Biochemist: The target is a PilZ domain-containing protein: MEHRLSKRIPGRVSLLVFKRGMPVATGLVQDASRRGVFVATDYDDVKLNQTVELELYYPDRTMESLRRLKAHVVRKSEQGIGLDFDMVENDALCIAHLLQWLQQHPKAQRHYSPMH

The starting antibody Fv, numbered sequentially along each chain, is: VH: QVQLVESGGGVVRPGRSLRLSCAASGFTKSKTPINWVRQAPGKGLEWVAYILNQGDVKYYRDSVKGRFTISRDDSKNTLYLQMNSLRTEDTAVYYCARLNTSYSESDPDLLAMDVWGLGTTVTVSS VL: DIVMTQSPLSLSVTPGEPASISCRSSQSLVDGDGDNVLDWYLQKPGHSPQLLIYLASNRFSGVPDRFSGSGSGTEYTLKISRVEAEDVGVYYCMQGLQLPPTFGQGTKLEIK

Predicted complex (target, then binder):
Amino acid sequence: MEHRLSKRIPGRVSLLVFKRGMPVATGLVQDASRRGVFVATDYDDVKLNQTVELELYYPDRTMESLRRLKAHVVRKSEQGIGLDFDMVENDALCIAHLLQWLQQHPKAQRHYSPMH
Amino acid sequence: QVQLVESGGGVVRPGRSLRLSCAASGFTKSKTPINWVRQAPGKGLEWVAYILNQGDVKYYRDSVKGRFTISRDDSKNTLYLQMNSLRTEDTAVYYCARLNTSYSESDPDLLAMDVWGLGTTVTVSS
Amino acid sequence: DIVMTQSPLSLSVTPGEPASISCRSSQSLVDGDGDNVLDWYLQKPGHSPQLLIYLASNRFSGVPDRFSGSGSGTEYTLKISRVEAEDVGVYYCMQGLQLPPTFGQGTKLEIK
Repeated sequence: MEHRLSKRIPGRVSLLVFKRGMPVATGLVQDASRRGVFVATDYDDVKLNQTVELELYYPDRTMESLRRLKAHVVRKSEQGIGLDFDMVENDALCIAHLLQWLQQHPKAQRHYSPMH
Repeated sequence: QVQLVESGGGVVRPGRSLRLSCAASGFTKSKTPINWVRQAPGKGLEWVAYILNQGDVKYYRDSVKGRFTISRDDSKNTLYLQMNSLRTEDTAVYYCARLNTSYSESDPDLLAMDVWGLGTTVTVSS
Repeated sequence: DIVMTQSPLSLSVTPGEPASISCRSSQSLVDGDGDNVLDWYLQKPGHSPQLLIYLASNRFSGVPDRFSGSGSGTEYTLKISRVEAEDVGVYYCMQGLQLPPTFGQGTKLEIK
């Protein structure tokens, strides 16, 4: 069943991708929903279903406890990686904060931008 | 093939500074993260610092924060470790080591320090 | 920081005999994919460290098949099925699950 509840909110949030506890790449959130996030990055050394952690860098002074998300890889492309929050443990406040920030900052949105 | 060569070690008194270099060769693709790891005489390995080669993101062990600075000169393909306010406990052989983050058929899940330099010796003594 | 504890710290082995080195972590090294993020390194006398095993049990390319790794959670083992003279050195386990990466104290392997 396709979920119309998975509204994707476009935007821009800088981040680090962590693989097995080590930061391995920089990236940019391009859009997110309650179910997942697309990260623009040149990094492609991940496997489908592999768990990664994202450390988000909001332009404002966001609490450290709200900056970490776990997700698993569901899609790989030349423009980046698609990630899903299902079946991973996250603080629900971290996902909610990301979505709120994206909704409050629509001027920063871009789709499928290469990372600089 | 990737090779790493450290240099810049020496003998200095406490409170002085040294700058170590890590020259990389064979870097033909996206830059990979580099670690500094040290080994005091007769002791074990100790992680010191880490740089993610894109975005200039840096991490340090607590005992060197504020004294050591890792930096990169992309035009020379060289990494630096600036060591200020040196202490006798900083005496060690210093290695640079790459963190291989790449997929390969022979090592498809590799995320480990697969290439190490030969080391450069730092001695801090009065 | 995750504390890594190796045993024994020193080991003397007759050539051709097996050797076993243990590594214990102060917390689980299992990541979100169920992988054990534990690597083994060998430092031969006068040399820099070299990678042997990654993710607890995967042999790095070029490492002889007499080396094997096992374990999960907080307890890990490196085994050498038949020790050769070239295996002399100090063996380190390392956790890569979280910053800062941390090493065990090392296990010195000697012949005889």

Structural biologist: All structures and outcomes here are computed predictions, with nothing measured in a lab.

Biochemist: What happens in round one, with Y to V at position 50 of VH?

Structural biologist: The variant is predicted to bind more weakly. VH Y50, in CDR-H2, lies against target M22 and P23 and hydrogen bonds to the P23 backbone. Valine is short and has no hydroxyl, which probably explains the loss, though its complex cannot be modelled reliably. The start remains the current lead.

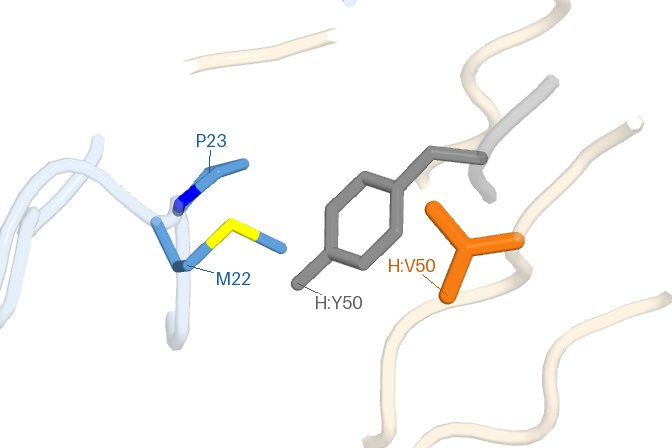
Y to V at VH position 50 beside target M22 and P23, with the old side chain gray, the new one orange and target residues blue. Throughout, dashed lines are the polar contacts of just the one model drawn; only those that persist from model to model count as bonds in the text.

Biochemist: What about Y to I at position 50 with D to Y at position 109, both in VH?

Structural biologist: Predicted affinity is far lower, so neither is kept. VH D109, in CDR-H3, forms salt bridges with target R20 and K47. There is no trustworthy model of the variant, but removing that charge along with the VH Y50 ring plausibly damages two patches at once.

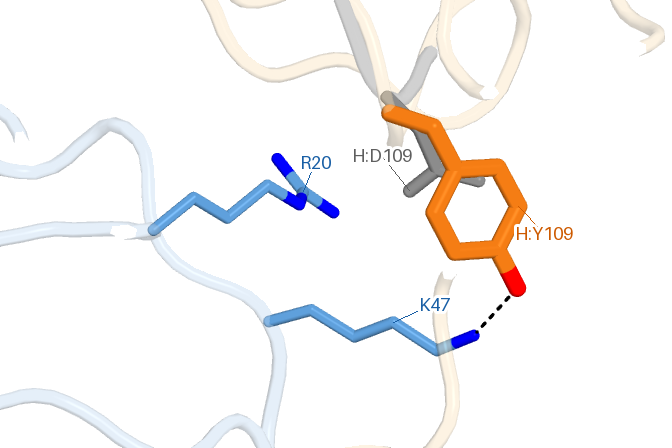
D to Y at VH position 109, with target R20 and K47.

Biochemist: And in VL, G to M at position 96 with L to F at position 97?

Structural biologist: This pair is predicted to strengthen binding and becomes the current lead. In CDR-L3, glycine only grazes target R20, G21 and M22, whereas methionine nestles against M22. Position 97 stays at the fringe of R20 and G21. The added hydrophobic contact is the likelier cause, but neither substitution is tested alone.

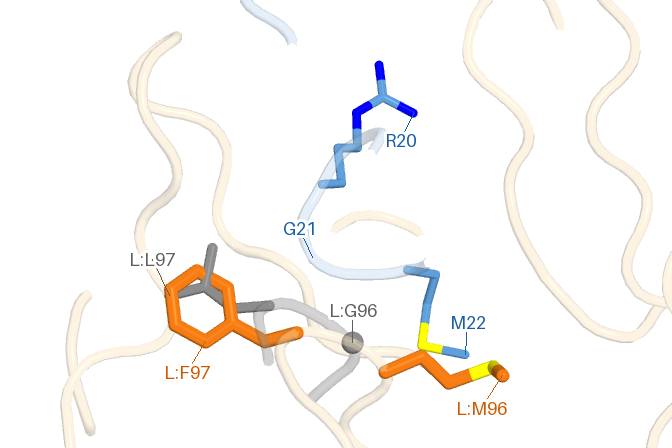
G to M at VL position 96 and L to F at VL position 97, with target R20, G21 and M22.

Biochemist: How does Y to F at VH position 50 fare with F to M at VL position 97?

Structural biologist: It is predicted to bind more weakly than the current lead. Phenylalanine preserves the packing against target M22 and P23 but cannot make the backbone hydrogen bond. VL position 97 remains peripheral, and VH L99 gains contact with target M22. I suspect the missing hydroxyl, although the VL substitution may contribute.

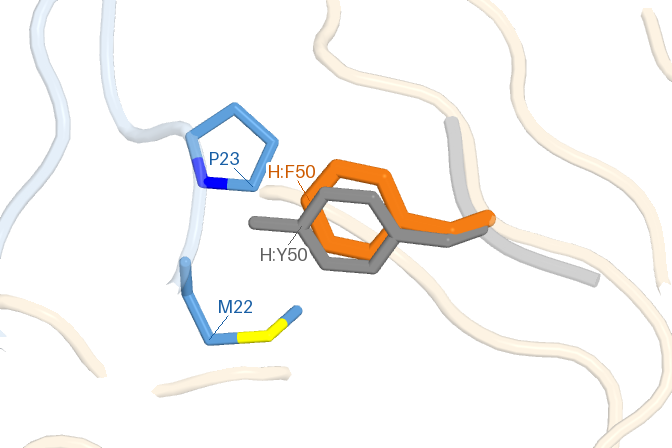
Y to F at VH position 50, with target M22 and P23.

Biochemist: Suppose Y to F at VH position 50 comes with L to I at VH position 52?

Structural biologist: Predicted affinity is again lower. Isoleucine touches target P23, V24 and A25 just as leucine does, and CDR-H3 even adds contacts. The shared loss in both rounds is the hydrogen bond to target P23, which strengthens the case for tyrosine.

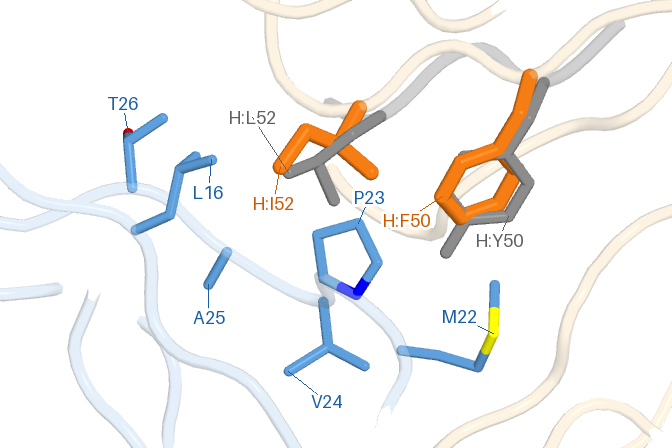
Y to F at VH position 50 and L to I at VH position 52, with target L16 and M22 through T26.

Biochemist: What comes of L to F at position 52 and Y to Q at position 103 in VH?

Structural biologist: Predicted binding is essentially unchanged, so the current lead stays. Phenylalanine keeps leucine's contacts and also reaches target L16. Where tyrosine only brushes target D45, glutamine hydrogen bonds to its backbone and rests against K47. Extra contacts need not add up to a gain.

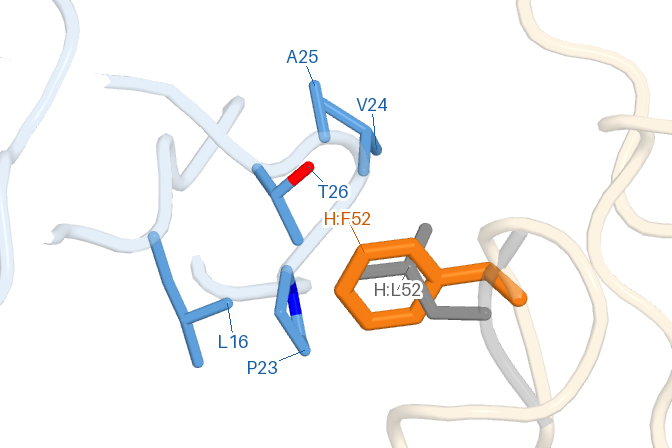
L to F at VH position 52, with target L16 and P23 through T26.

Biochemist: And L to V at VH position 99 with D to Y at VL position 33?

Structural biologist: Together they are predicted to weaken binding. VL D33, in CDR-L1, hydrogen bonds to the side chain and backbone of target T51, while tyrosine merely leans on it. VH position 99 loses its faint contact with target M22, and VH D109 loses its salt bridge to target K47. The lost polar contacts may explain the drop, but the blame cannot be divided.

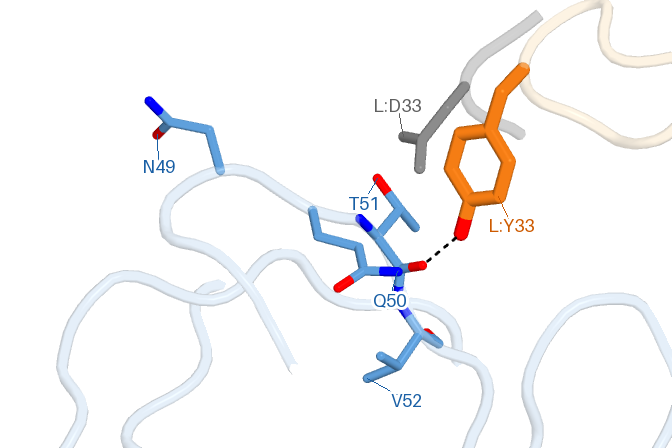
D to Y at VL position 33, with target N49 through V52.

Biochemist: What about K to S at VH position 31 with G to D at VL position 32?

Structural biologist: That design is predicted to bind more tightly, and both substitutions carry forward. Serine gives up a CDR-H1 salt bridge to target D42. In CDR-L1, glycine hardly reaches target T51, but aspartate sits against T51 and K70 and pairs with the lysine's positive charge. That new bridge may drive the gain, though the serine's share is unknown.

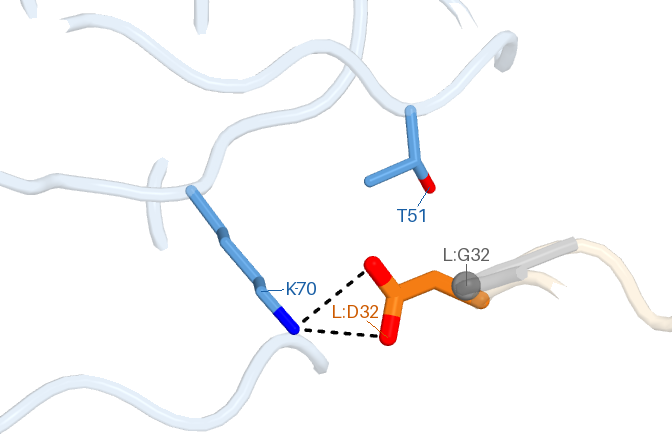
G to D at VL position 32, with target T51 and K70.

Biochemist: How do S to A at VH position 102 and L to Y at VL position 55 compare?

Structural biologist: Predicted affinity is lower than the current lead's. VH position 102 scarcely meets target D45 either way. In CDR-L2, tyrosine keeps leucine's contact with target R20 and adds a hydrogen bond, but VH D109 loses its backbone hydrogen bond to that arginine and VH L111 its packing there. Perhaps the larger ring crowds the site.

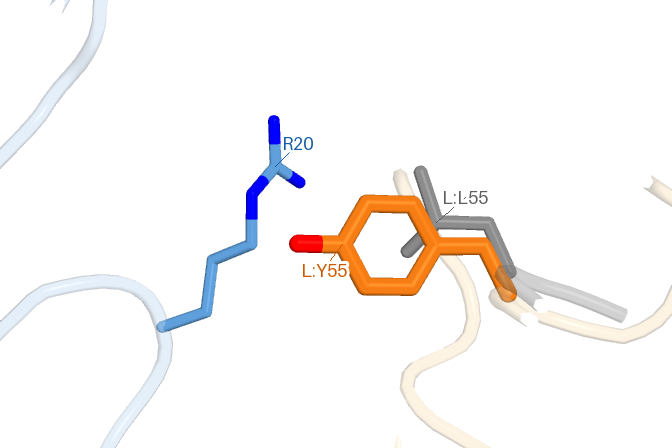
L to Y at VL position 55, with target R20.

Biochemist: What does L to Q at VH position 111 do?

Structural biologist: Predicted affinity is higher, making this the current lead. Leucine, in CDR-H3, lies against target K19 and R20. Glutamine stays against K19 and hydrogen bonds to its backbone. Nearby, VH T101, S102 and Y103 gain hydrogen bonds to target Y43, D45 and K19, respectively. This lone substitution earns the credit, probably because its amide satisfies a backbone group and helps seat the loop.

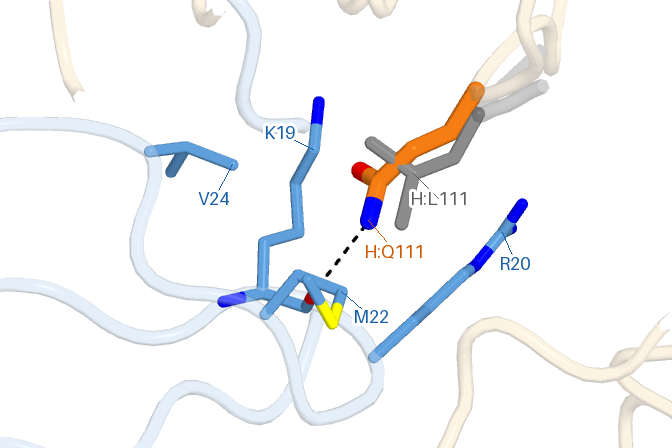
L to Q at VH position 111, with target K19, R20, M22 and V24.

Biochemist: And D to E at VL position 31?

Structural biologist: Predicted affinity holds level, and the substitution is not adopted. Aspartate forms a salt bridge with target R20, whereas the longer glutamate only rests against it. VH D109 picks up a bridge to that arginine, which may compensate.

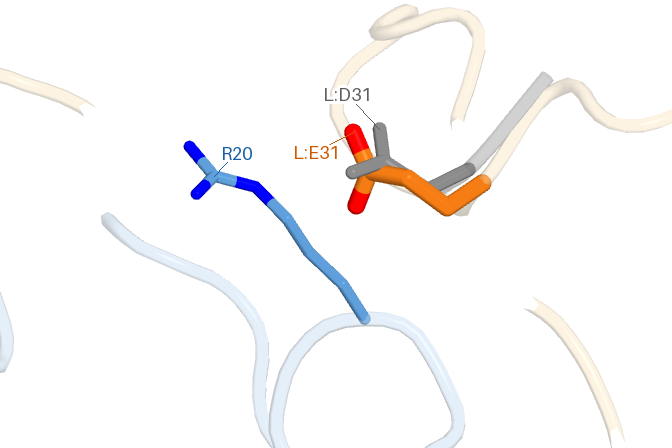
D to E at VL position 31, with target R20.

Biochemist: What of Q to T at position 54 with S to H at position 102 in VH?

Structural biologist: They are predicted to leave binding about the same, so the current lead stands. In CDR-H2, threonine trades glutamine's hydrogen bond to target T26 for packing. Histidine retains serine's hydrogen bond to target D45 and adds contact with it. Both sites may be tolerant, or their effects may cancel.

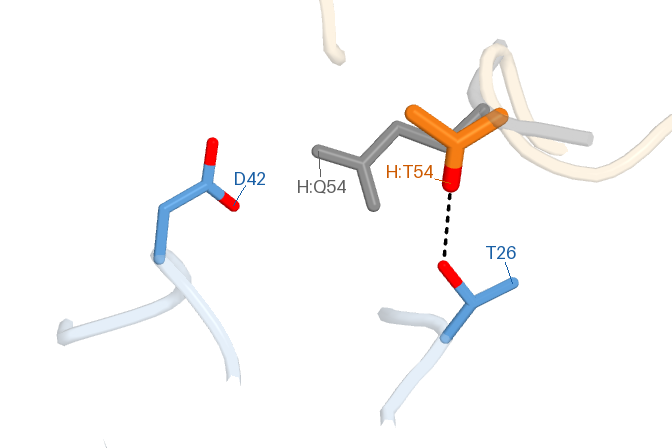
Q to T at VH position 54, with target T26 and D42.

Biochemist: And Q to N at VH position 54 alone?

Structural biologist: No real change in affinity is predicted, and glutamine stays. The shorter asparagine loses the hydrogen bond and nearly all contact with target T26, suggesting that this bond contributes little.

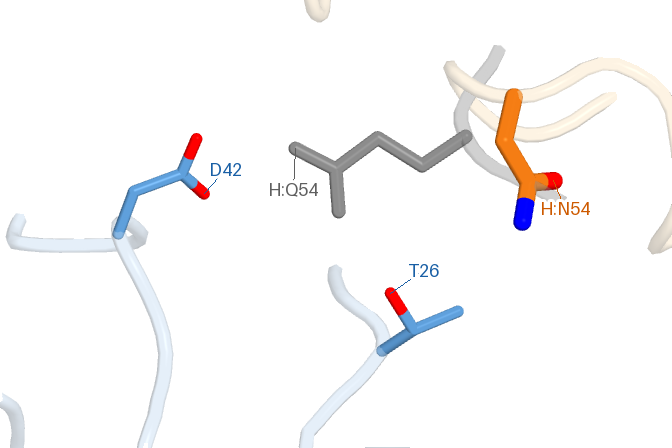
Q to N at VH position 54, with target T26 and D42.

Biochemist: What follows from Y to L at position 59 and T to Y at position 101 in VH?

Structural biologist: The variant is predicted to bind far more weakly. Leucine still touches target P23, as tyrosine does. VH T101 fits against target V24 and Y43, hydrogen bonding to Y43 and, through its own backbone, to K19. Tyrosine there bonds to the target V24 backbone instead, while VH S102 and Y103 lose their hydrogen bonds to target D45 and K19. Its bulk may disrupt the CDR-H3 network, though losing the ring at VH position 59 could also matter.

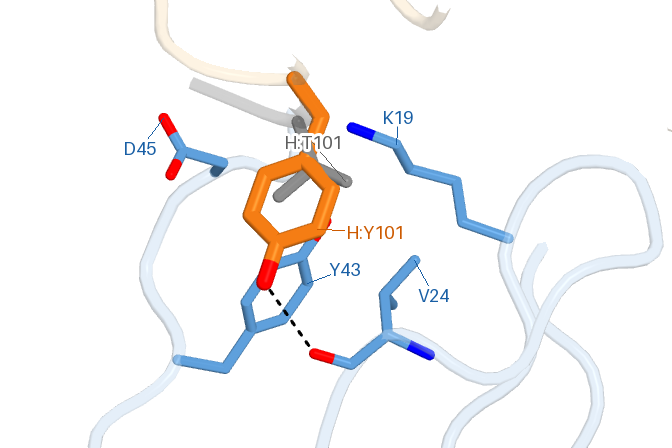
T to Y at VH position 101, with target K19, V24, Y43 and D45.

Biochemist: How about D to N at VH position 107 with D to S at VL position 31?

Structural biologist: Predicted affinity is much the same, so neither is kept. VH position 107 has no lasting target contact with either residue. Serine drops the VL salt bridge to target R20, and VH D109 again gains one, possibly covering the loss.

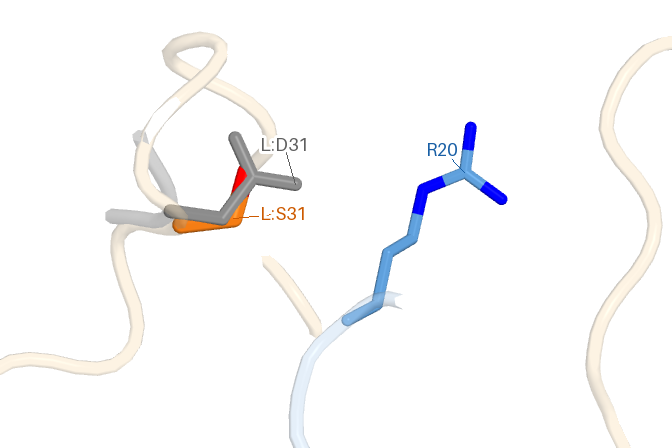
D to S at VL position 31, with target R20.

Biochemist: Which design ranks highest overall?

Structural biologist: The current lead, which is predicted to bind far more tightly than the start. Its VH carries K to S at position 31 and L to Q at position 111. Its VL carries G to D at position 32, G to M at position 96 and L to F at position 97.

Its sequence is: VH: QVQLVESGGGVVRPGRSLRLSCAASGFTKSSTPINWVRQAPGKGLEWVAYILNQGDVKYYRDSVKGRFTISRDDSKNTLYLQMNSLRTEDTAVYYCARLNTSYSESDPDLQAMDVWGLGTTVTVSS VL: DIVMTQSPLSLSVTPGEPASISCRSSQSLVDDDGDNVLDWYLQKPGHSPQLLIYLASNRFSGVPDRFSGSGSGTEYTLKISRVEAEDVGVYYCMQMFQLPPTFGQGTKLEIK

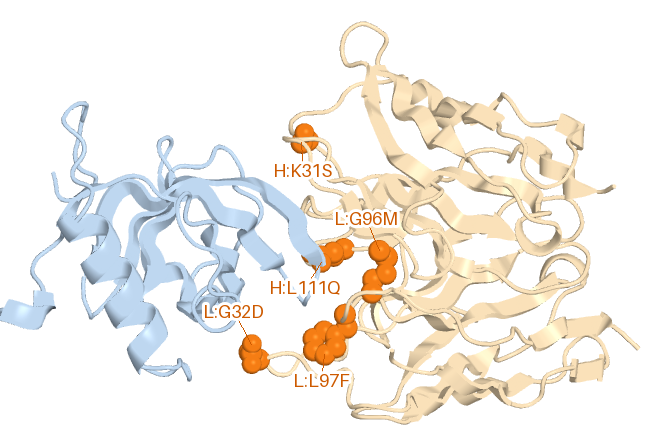
The whole final complex, with the target pale blue, the binder pale orange and side chains that differ from the start as orange spheres.

Biochemist: So what does this target want from a binder?

Structural biologist: The predictions favor hydrophobic cover over target M22 and P23, including VL M96 and especially VH Y50, whose hydroxyl also reaches the backbone. In CDR-H3 they favor a polar network: glutamine at VH position 111 for the target K19 backbone, a small hydroxyl residue at 101 for target Y43, and an acid at 109 near target R20 and K47. They also favor aspartates at VL positions 32 and 33, facing target K70 and T51. Of these preferences, only those at VH positions 50 and 111 rest on single substitutions.

VH position 54 and VL position 31 tolerate the alternatives tried. Avoid stripping the ring or hydroxyl from VH Y50, and be wary of bulky residues at the polar patches: every variant placing tyrosine at VH position 101 or 109, or VL position 33 or 55, is predicted to bind more weakly, although each also carries a second substitution.